# Antibody Fv design against a bacterial AsnC family transcriptional regulator

Target sequence: MGLRAYLLIRIADDVSREQAEKALRQVEGMPEVDFADPVVGSYDLVVMVETAQNAGAVAEQICRLAWVKSLEILKITTSFERHRAPAA

Starting Fv, with heavy (HC) and light (LC) chains each numbered sequentially: VH: EVQLVQSGAEVKKPGESLKISCQSSGYTSTNITMGWVRQMPGKGLEWMGIIYLGDSDTRYSPSFQGQVTISADKSISTAYLQWSSLKASDTAMYYCVRNNRKFSPFTFAYWGQGTLVTVSS VL: AIQLTQSPSSLSASVGDRVTITCRASQGIIDYLAWYQQKPGKAPKLLIYDASTLQSGVPSRFSGSGSGTDFTLTISSLQPEDFATYYCQQNSETPVTFGGGTKVEIK

Folding the sequences together gives this model.
Amino acid sequence: MGLRAYLLIRIADDVSREQAEKALRQVEGMPEVDFADPVVGSYDLVVMVETAQNAGAVAEQICRLAWVKSLEILKITTSFERHRAPAA
Amino acid sequence: EVQLVQSGAEVKKPGESLKISCQSSGYTSTNITMGWVRQMPGKGLEWMGIIYLGDSDTRYSPSFQGQVTISADKSISTAYLQWSSLKASDTAMYYCVRNNRKFSPFTFAYWGQGTLVTVSS
Amino acid sequence: AIQLTQSPSSLSASVGDRVTITCRASQGIIDYLAWYQQKPGKAPKLLIYDASTLQSGVPSRFSGSGSGTDFTLTISSLQPEDFATYYCQQNSETPVTFGGGTKVEIK
């Protein structure tokens, strides 16, 4: 059973477009990475990772890369958990 | 042309505070990232950290986290390195560094002249 | 943190000699390696970035090669002004780290 997560990444401010494309190819080449998409909004890149053991370890590896300014991990779960609804 | 001009040499006693500065001069149309490198007497180079002047966000080397404060004044393109309580082991040359946006992050194309800090009783 | 081991720590050579300095990383860093020259009393100066790309204004006798973990800086014909200490630096990961330096002395 693999462990899956989305990584929401902000790229360092001093990274040019050319360097960002190099960073994208680097991430896409990692065996744990399912996909990596440039995005517009509060983040610059969304990465989907899948691993047999520990998505947190993959996130730590990526977080240390020099072009990564910040990284937020969203672990994928098999069920949607919500607060119990009040009784009718 | 980009130049980094640092504040002058300092002679201090242990326990005193200190704030040294580095001003980036020359035209730029992009956000500036500035950093600090320590060189202890007769020793090699140690990266201390950087600041993104655009939002004042910082990244520290673990060896310096909690030991120094890096800050900036964006309006005058100036970065600062600050100690709240100096130790004799802080005696070193401190270089201000800056990348050029066309390089990979942490490629230090520009260096200040250095600020010698001497801490002795 | 990624450790960089430079060899040799010092060397002496004659004007005109070919000089080779090595830098070994404790893990793969692709081509995220820079070389700096530091003369006594001066700030370091960038020579090479991305392992093999020569910085503008640096003489063509300087060259860099390597990828992964093993890198070299070569001075094809040593000149008197090349007396300096040379540092490698990785920028693959934070914390950014430097090698211990190689002091080049001219005979």

None of these binders was made or assayed, so all structures and binding effects are predictions.

## Step 1: HC Tyr52→Phe

HC Tyr52→Phe, in CDR-H2, was predicted to diminish binding. The tyrosine had packed against target Ala12, Asp13 and Lys69. Its hydroxyl may suit these charged surroundings, but the variant could not be placed reliably, leaving the cause uncertain.

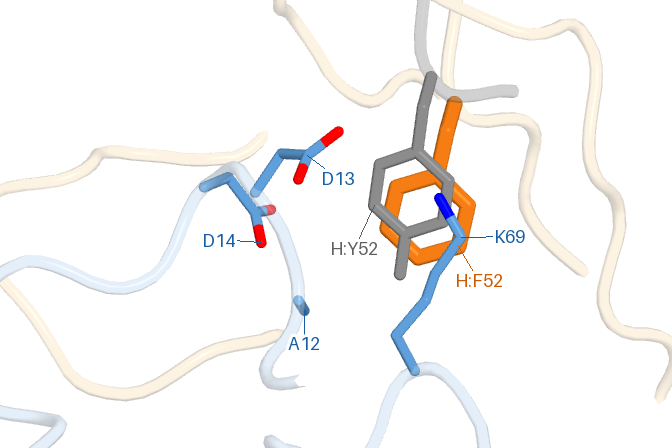
HC Tyr52→Phe with target Ala12, Asp13, Asp14 and Lys69, showing the old side chain in gray, the new in orange and the target in blue. Throughout, dashed lines are the polar contacts of just the one model drawn; the text follows the consensus of the predictions, so the two can differ.

## Step 2: HC Phe106→Trp

Predicted binding fell with HC Phe106→Trp in CDR-H3. Both rings rested on target Ala66, but HC Tyr52 lost its packing on target Ala12 and Asp13, and HC Arg101 lost its hydrogen bond to the target Val15 backbone. The bulkier indole may have displaced neighboring contacts.

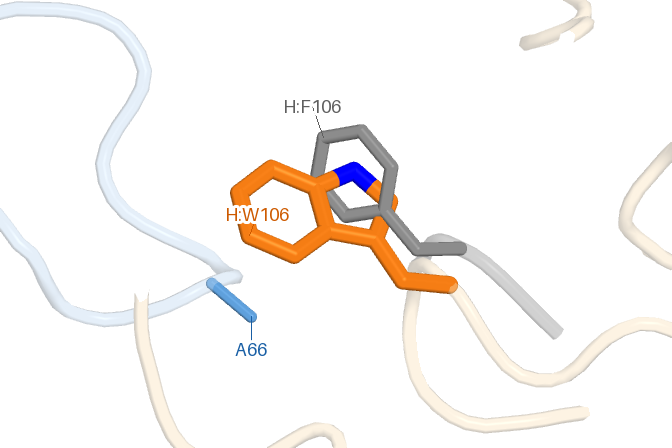
HC Phe106→Trp beside target Ala66.

## Step 3: LC Asp31→Lys

The CDR-L1 charge reversal LC Asp31→Lys was expected to diminish binding. The aspartate had formed a salt bridge with target Lys22, which a lysine would probably repel, although no dependable model of the complex emerged.

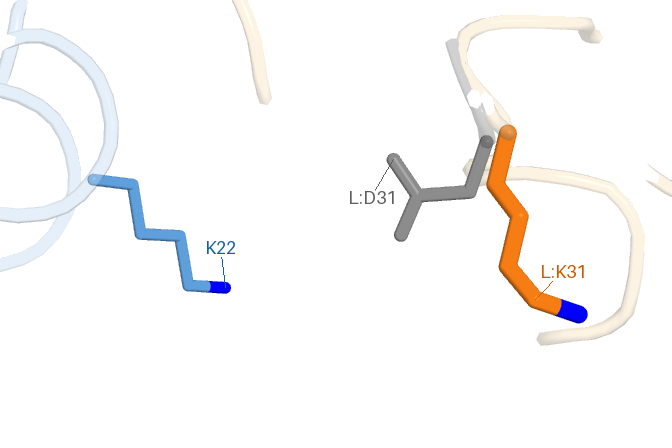
LC Asp31→Lys beside target Lys22.

## Step 4: HC Phe103→Met

HC Phe103→Met, in CDR-H3, was predicted to boost binding and became the template. Phenylalanine had only grazed target Asp14 and Gln19, and methionine grazed just Gln19. HC Arg101 also lost its contacts with target Asp14 and the Val15 backbone, so the contacts did not explain the gain.

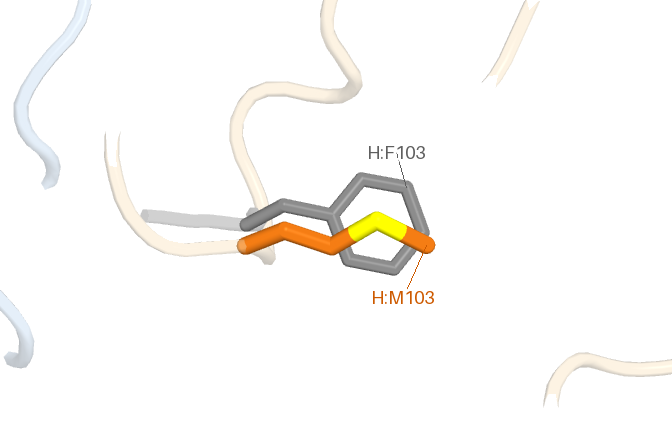
Close-up of HC Phe103→Met, with no target residue near enough to draw.

## Step 5: HC Asp55→Asn

Neutralizing a CDR-H2 charge with HC Asp55→Asn was predicted to diminish binding sharply. The aspartate had formed salt bridges with target Arg10 and Lys69, whereas asparagine only brushed Lys69, and HC Tyr52 slipped off target Ala12. Attraction to the basic residues apparently outweighed any repulsion from nearby target Asp13.

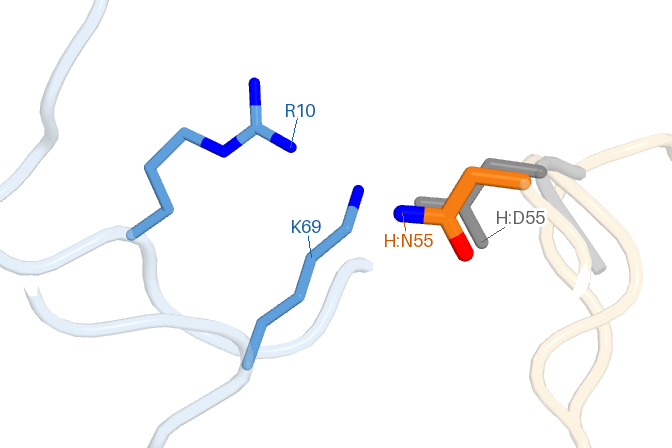
HC Asp55→Asn with target Arg10 and Lys69, the old binder overlaid on the new pose.

## Step 6: HC Asn31→Gly/HC Arg59→Tyr

Together, HC Asn31→Gly/HC Arg59→Tyr diminished predicted binding. Position 31, in CDR-H1, stayed at the fringe of target Asp13 and Asp14. In CDR-H2, Arg59 had hydrogen-bonded to the backbone of target Ala66 and Val68, while tyrosine bonded to that of Lys69 instead. HC Pro105 gained packing on target Ala66. Arginine may serve this stretch of backbone better, but neither replacement was tried alone.

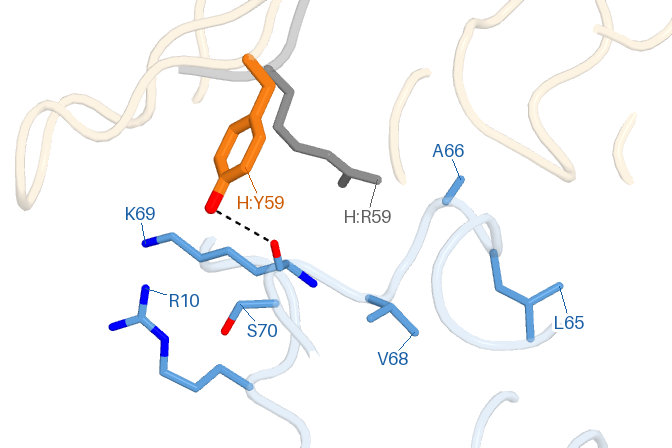
HC Arg59→Tyr near target Ala66, Val68 and Lys69.

## Step 7: HC Tyr52→Arg/LC Asn91→Met

HC Tyr52→Arg/LC Asn91→Met was also computed to diminish binding. Arginine kept the packing on target Ala12 but not on Asp13 or Lys69, and position 91 in CDR-L3 remained marginal to target Ala66. HC Arg59 traded the target Ala66 backbone for that of Leu65, while HC Pro105 moved from target Trp67 to Asp14 and Ala66. Losing the ring plausibly unsettled the fit, though the pairing obscured the cause.

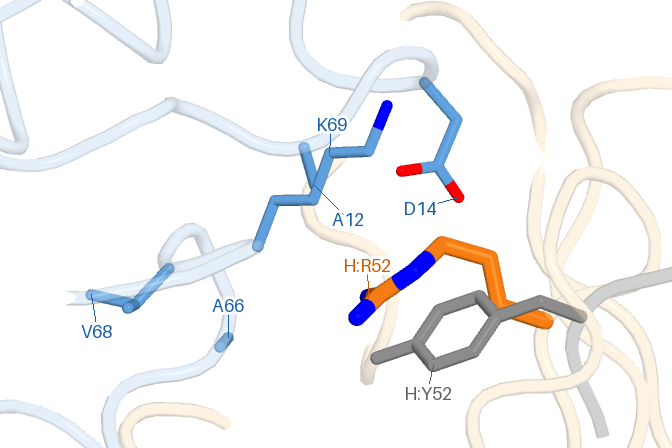
HC Tyr52→Arg near target Ala12, Asp14 and Lys69, the old binder overlaid on the new pose.

## Step 8: LC Tyr32→Gln

With LC Tyr32→Gln in CDR-L1, binding was predicted to diminish. Tyrosine had packed on target Lys22 and hydrogen-bonded to Gln26; glutamine scarcely reached Lys22. A new hydrogen bond from HC Ser104 to target Gln19 did not compensate, suggesting that this helix favors a broad ring against the lysine's aliphatic stem.

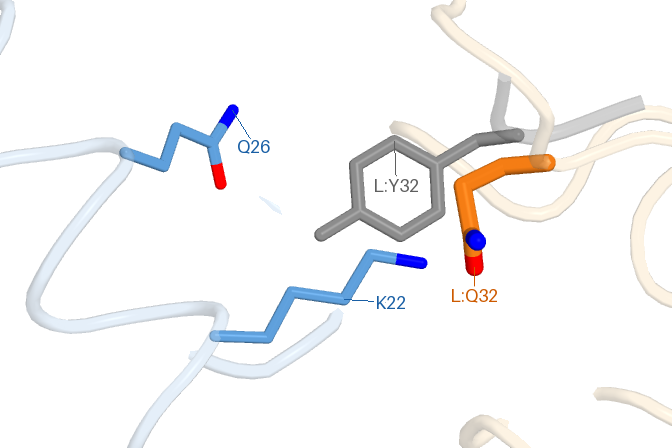
LC Tyr32→Gln with target Lys22 and Gln26.

## Step 9: HC Tyr52→Ile/LC Glu93→Asp

A large drop in predicted binding followed HC Tyr52→Ile/LC Glu93→Asp. Beforehand, the tyrosine had covered target Ala12, Asp13 and Lys69, and the CDR-L3 glutamate had packed and formed a salt bridge with target Arg64. Both new side chains had less reach, but with an uncertain pose and paired replacements, neither could be singled out.

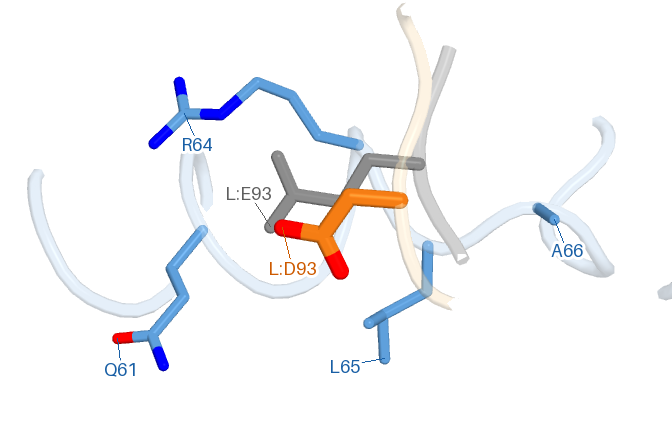
LC Glu93→Asp near target Arg64, Leu65 and Ala66.

## Step 10: LC Ser92→Asp

LC Ser92→Asp, in CDR-L3, was predicted to diminish binding. The backbone hydrogen bond to target Ala66 survived, the aspartate added a bond to target Gln26, and HC Ser104 gained one to target Gln19. These additions did not account for the decline; one possibility was the cost of stripping water from a carboxylate beside target Leu65.

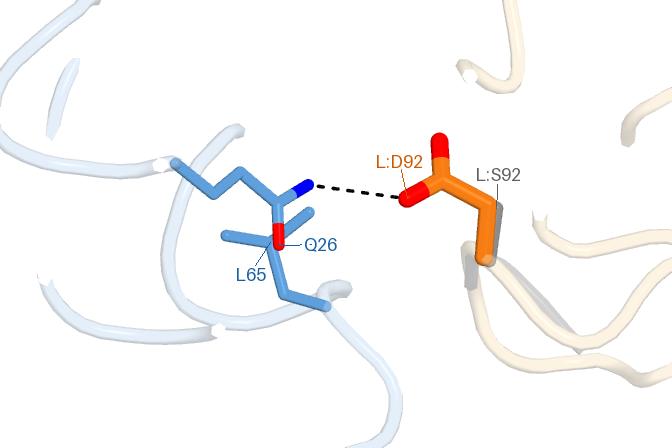
LC Ser92→Asp with target Gln26 and Leu65.

## Step 11: HC Met103→Leu

Modelled binding diminished with HC Met103→Leu. A faint contact with target Gln19 gave way to an equally faint one with Asp14, too little change to explain the result.

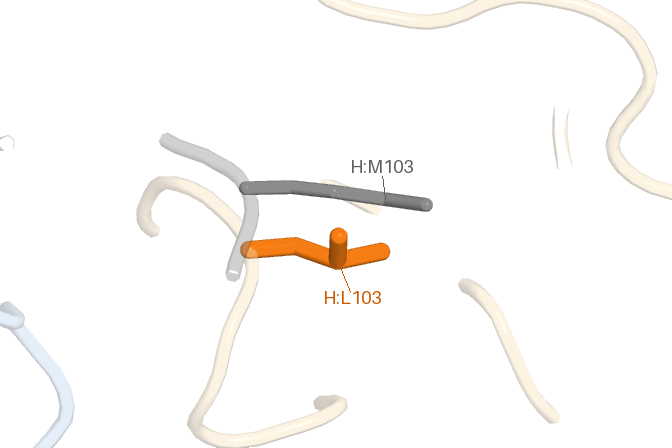
Close-up of HC Met103→Leu, with no target residue within drawing range.

## Step 12: HC Thr33→Ser/LC Ser92→Tyr

HC Thr33→Ser/LC Ser92→Tyr was predicted to boost binding, and both replacements joined HC Met103 in the template. Serine in CDR-H1 preserved the hydrogen bond to target Asp14. Tyrosine kept the backbone bond to target Ala66 and added packing on Leu65, a natural hydrophobic partner for a ring.

Elsewhere, HC Arg101 and Ser104 gained hydrogen bonds to target Ser16 and Gln19, respectively, and HC Tyr52 shifted from target Asp13 and Lys69 toward Asp14. The credit belonged to the pair.

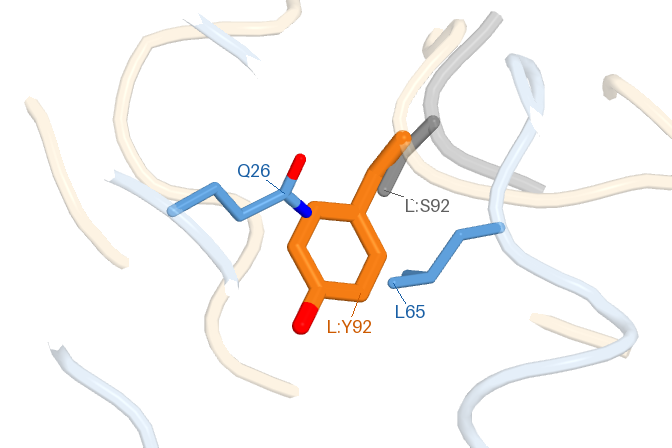
LC Ser92→Tyr with target Gln26 and Leu65.

## Step 13: HC Tyr52→Ser

HC Tyr52→Ser was expected to diminish binding greatly. In this template the ring lay on target Ala12 and Asp14, whereas serine merely skimmed Asp13. Read alongside the phenylalanine result, this suggested that the site needs both the ring and its hydroxyl.

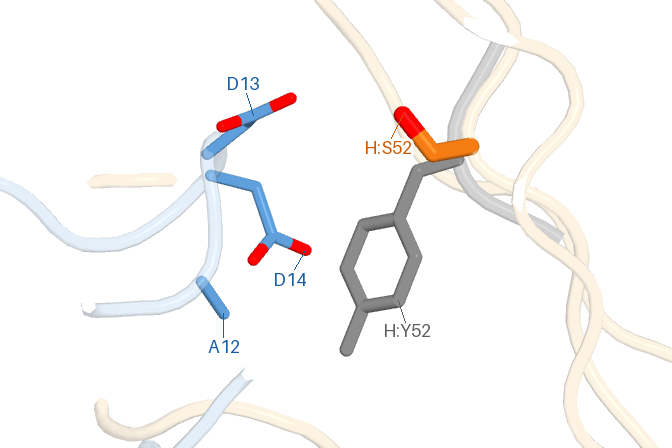
HC Tyr52→Ser with target Ala12, Asp13 and Asp14.

## Step 14: LC Tyr92→Thr

Predicted binding diminished steeply with LC Tyr92→Thr. The backbone bond to target Ala66 remained and HC Pro105 gained packing on that alanine, but the contact with target Leu65 disappeared. Because only position 92 changed, this supported a real contribution from the tyrosine side chain, probably by covering the leucine.

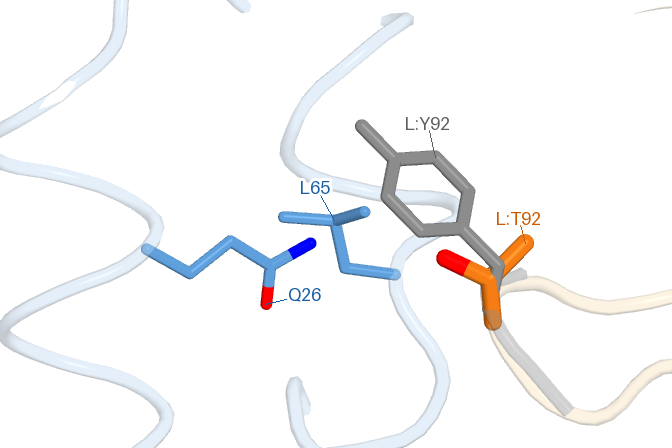
LC Tyr92→Thr with target Gln26 and Leu65.

## Step 15: HC Phe106→Trp

On the updated template, HC Phe106→Trp was predicted to diminish binding severely. Tryptophan again packed on target Ala66, now joined by HC Pro105, but HC Arg59 lost its hydrogen bond to the target Val68 backbone. In both templates, the larger ring seemed to be accommodated at the expense of other contacts.

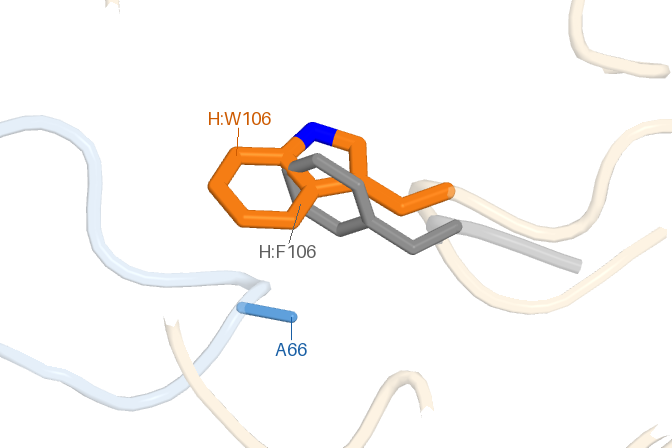
HC Phe106→Trp next to target Ala66.

## Step 16: HC Phe106→Met

HC Phe106→Met was predicted to boost binding substantially and was carried into the template. Methionine retained the packing on target Ala66. HC Tyr52 returned from target Asp14 to Asp13 and Lys69, and HC Arg101 formed a salt bridge with target Asp14, while HC Ser33 and Ser104 lost their hydrogen bonds to the target. A slimmer, flexible side chain may have let the surrounding loops settle better than either ring did.

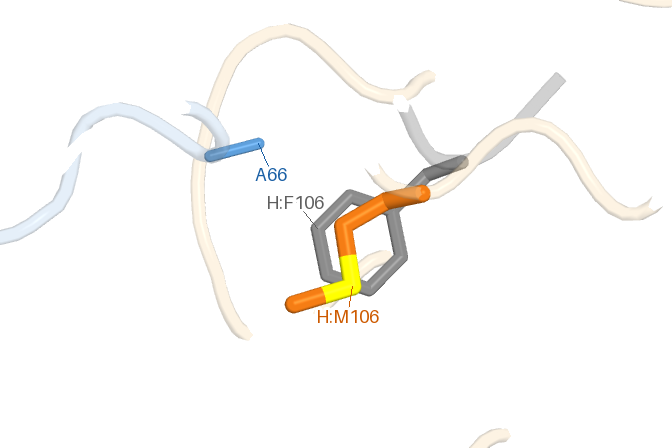
HC Phe106→Met next to target Ala66.

## Step 17: HC Met103→Leu

In this setting, HC Met103→Leu diminished predicted binding markedly. Both residues made only glancing contact with target Gln19. However, HC Arg101 lost its salt bridge to target Asp14, along with its packing and backbone pairing with Ser16. New hydrogen bonds from HC Ser33 to target Asp14 and from HC Arg101 to the target Asp13 backbone did not offset this. Position 103 may act indirectly, with unbranched methionine shaping CDR-H3 better than leucine or phenylalanine.

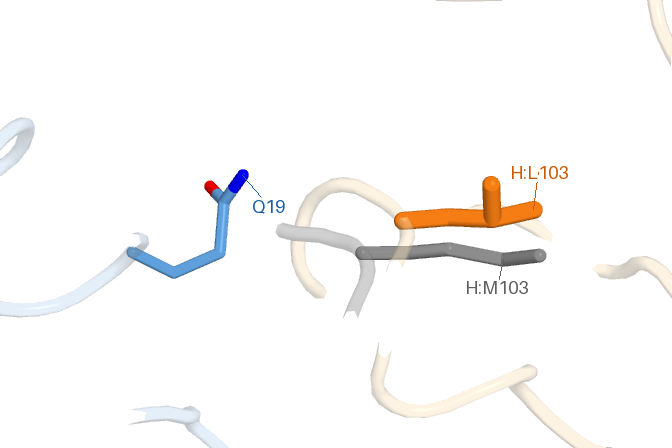
HC Met103→Leu near target Gln19.

## Step 18: HC Tyr52→Arg/LC Tyr32→Phe

HC Tyr52→Arg/LC Tyr32→Phe was predicted to diminish binding by a wide margin. Arginine again held target Ala12 but gave up Asp13 and Lys69. Phenylalanine still packed on target Lys22 and Gln26 but could not hydrogen-bond to the latter. HC Asp57 left target Lys69 and HC Arg101 lost its salt bridge to target Asp14, despite new hydrogen bonds elsewhere. Either replacement could have driven the loss.

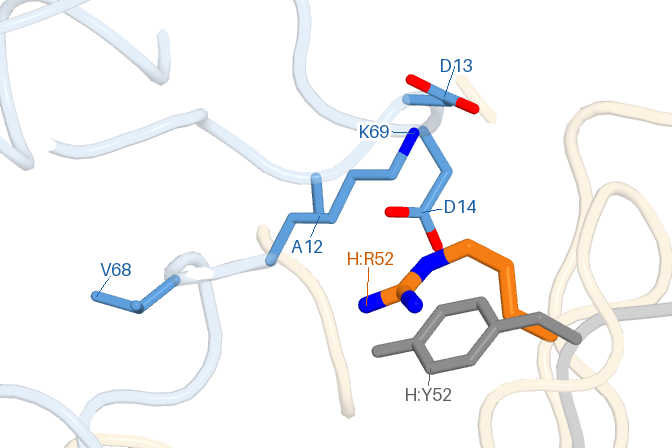
HC Tyr52→Arg near target Ala12, Asp13 and Lys69, the old binder overlaid on the new pose.

## The resulting design and what the target wants

The best design came from step 16 and carried HC Thr33→Ser/HC Phe103→Met/HC Phe106→Met/LC Ser92→Tyr. Its interface was modelled with confidence, and it was predicted to bind far better than the starting Fv.

Final sequence: VH: EVQLVQSGAEVKKPGESLKISCQSSGYTSTNISMGWVRQMPGKGLEWMGIIYLGDSDTRYSPSFQGQVTISADKSISTAYLQWSSLKASDTAMYYCVRNNRKMSPMTFAYWGQGTLVTVSS VL: AIQLTQSPSSLSASVGDRVTITCRASQGIIDYLAWYQQKPGKAPKLLIYDASTLQSGVPSRFSGSGSGTDFTLTISSLQPEDFATYYCQQNYETPVTFGGGTKVEIK

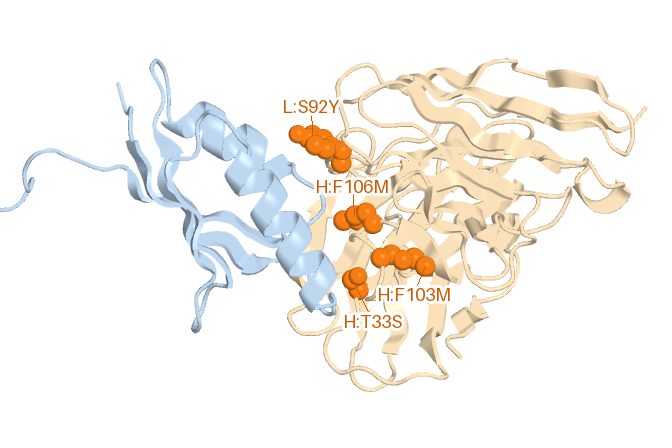
The whole final complex, with the target in pale blue, the binder in pale orange and the changed side chains as orange spheres.

Around target Ala12, Asp13 and Lys69, the predictions favored tyrosine at HC 52 and a negative charge at HC 55. At the target helix bearing Lys22 and Gln26, they favored an acid at LC 31 and tyrosine at LC 32. Target Leu65 and Ala66 were best served by a ring at LC 92 and a flexible hydrophobe, methionine, at HC 106. Methionine was also preferred at HC 103, despite little direct contact.

In the final model, HC Arg101 gripped target Asp14 through Ser16, HC Arg59 bonded to the backbone of target Cys63 and Val68, and LC Glu93 paired with target Arg64. These looked worth keeping, though none was varied alone.

The predictions argued against removing or reversing the acids facing the target's lysines, shrinking the interface tyrosines, and placing tryptophan at HC 106, leucine at HC 103 or aspartate at LC 92. They favored snug packing and complementary charge, while extra hydrogen bonds alone were an unreliable guide.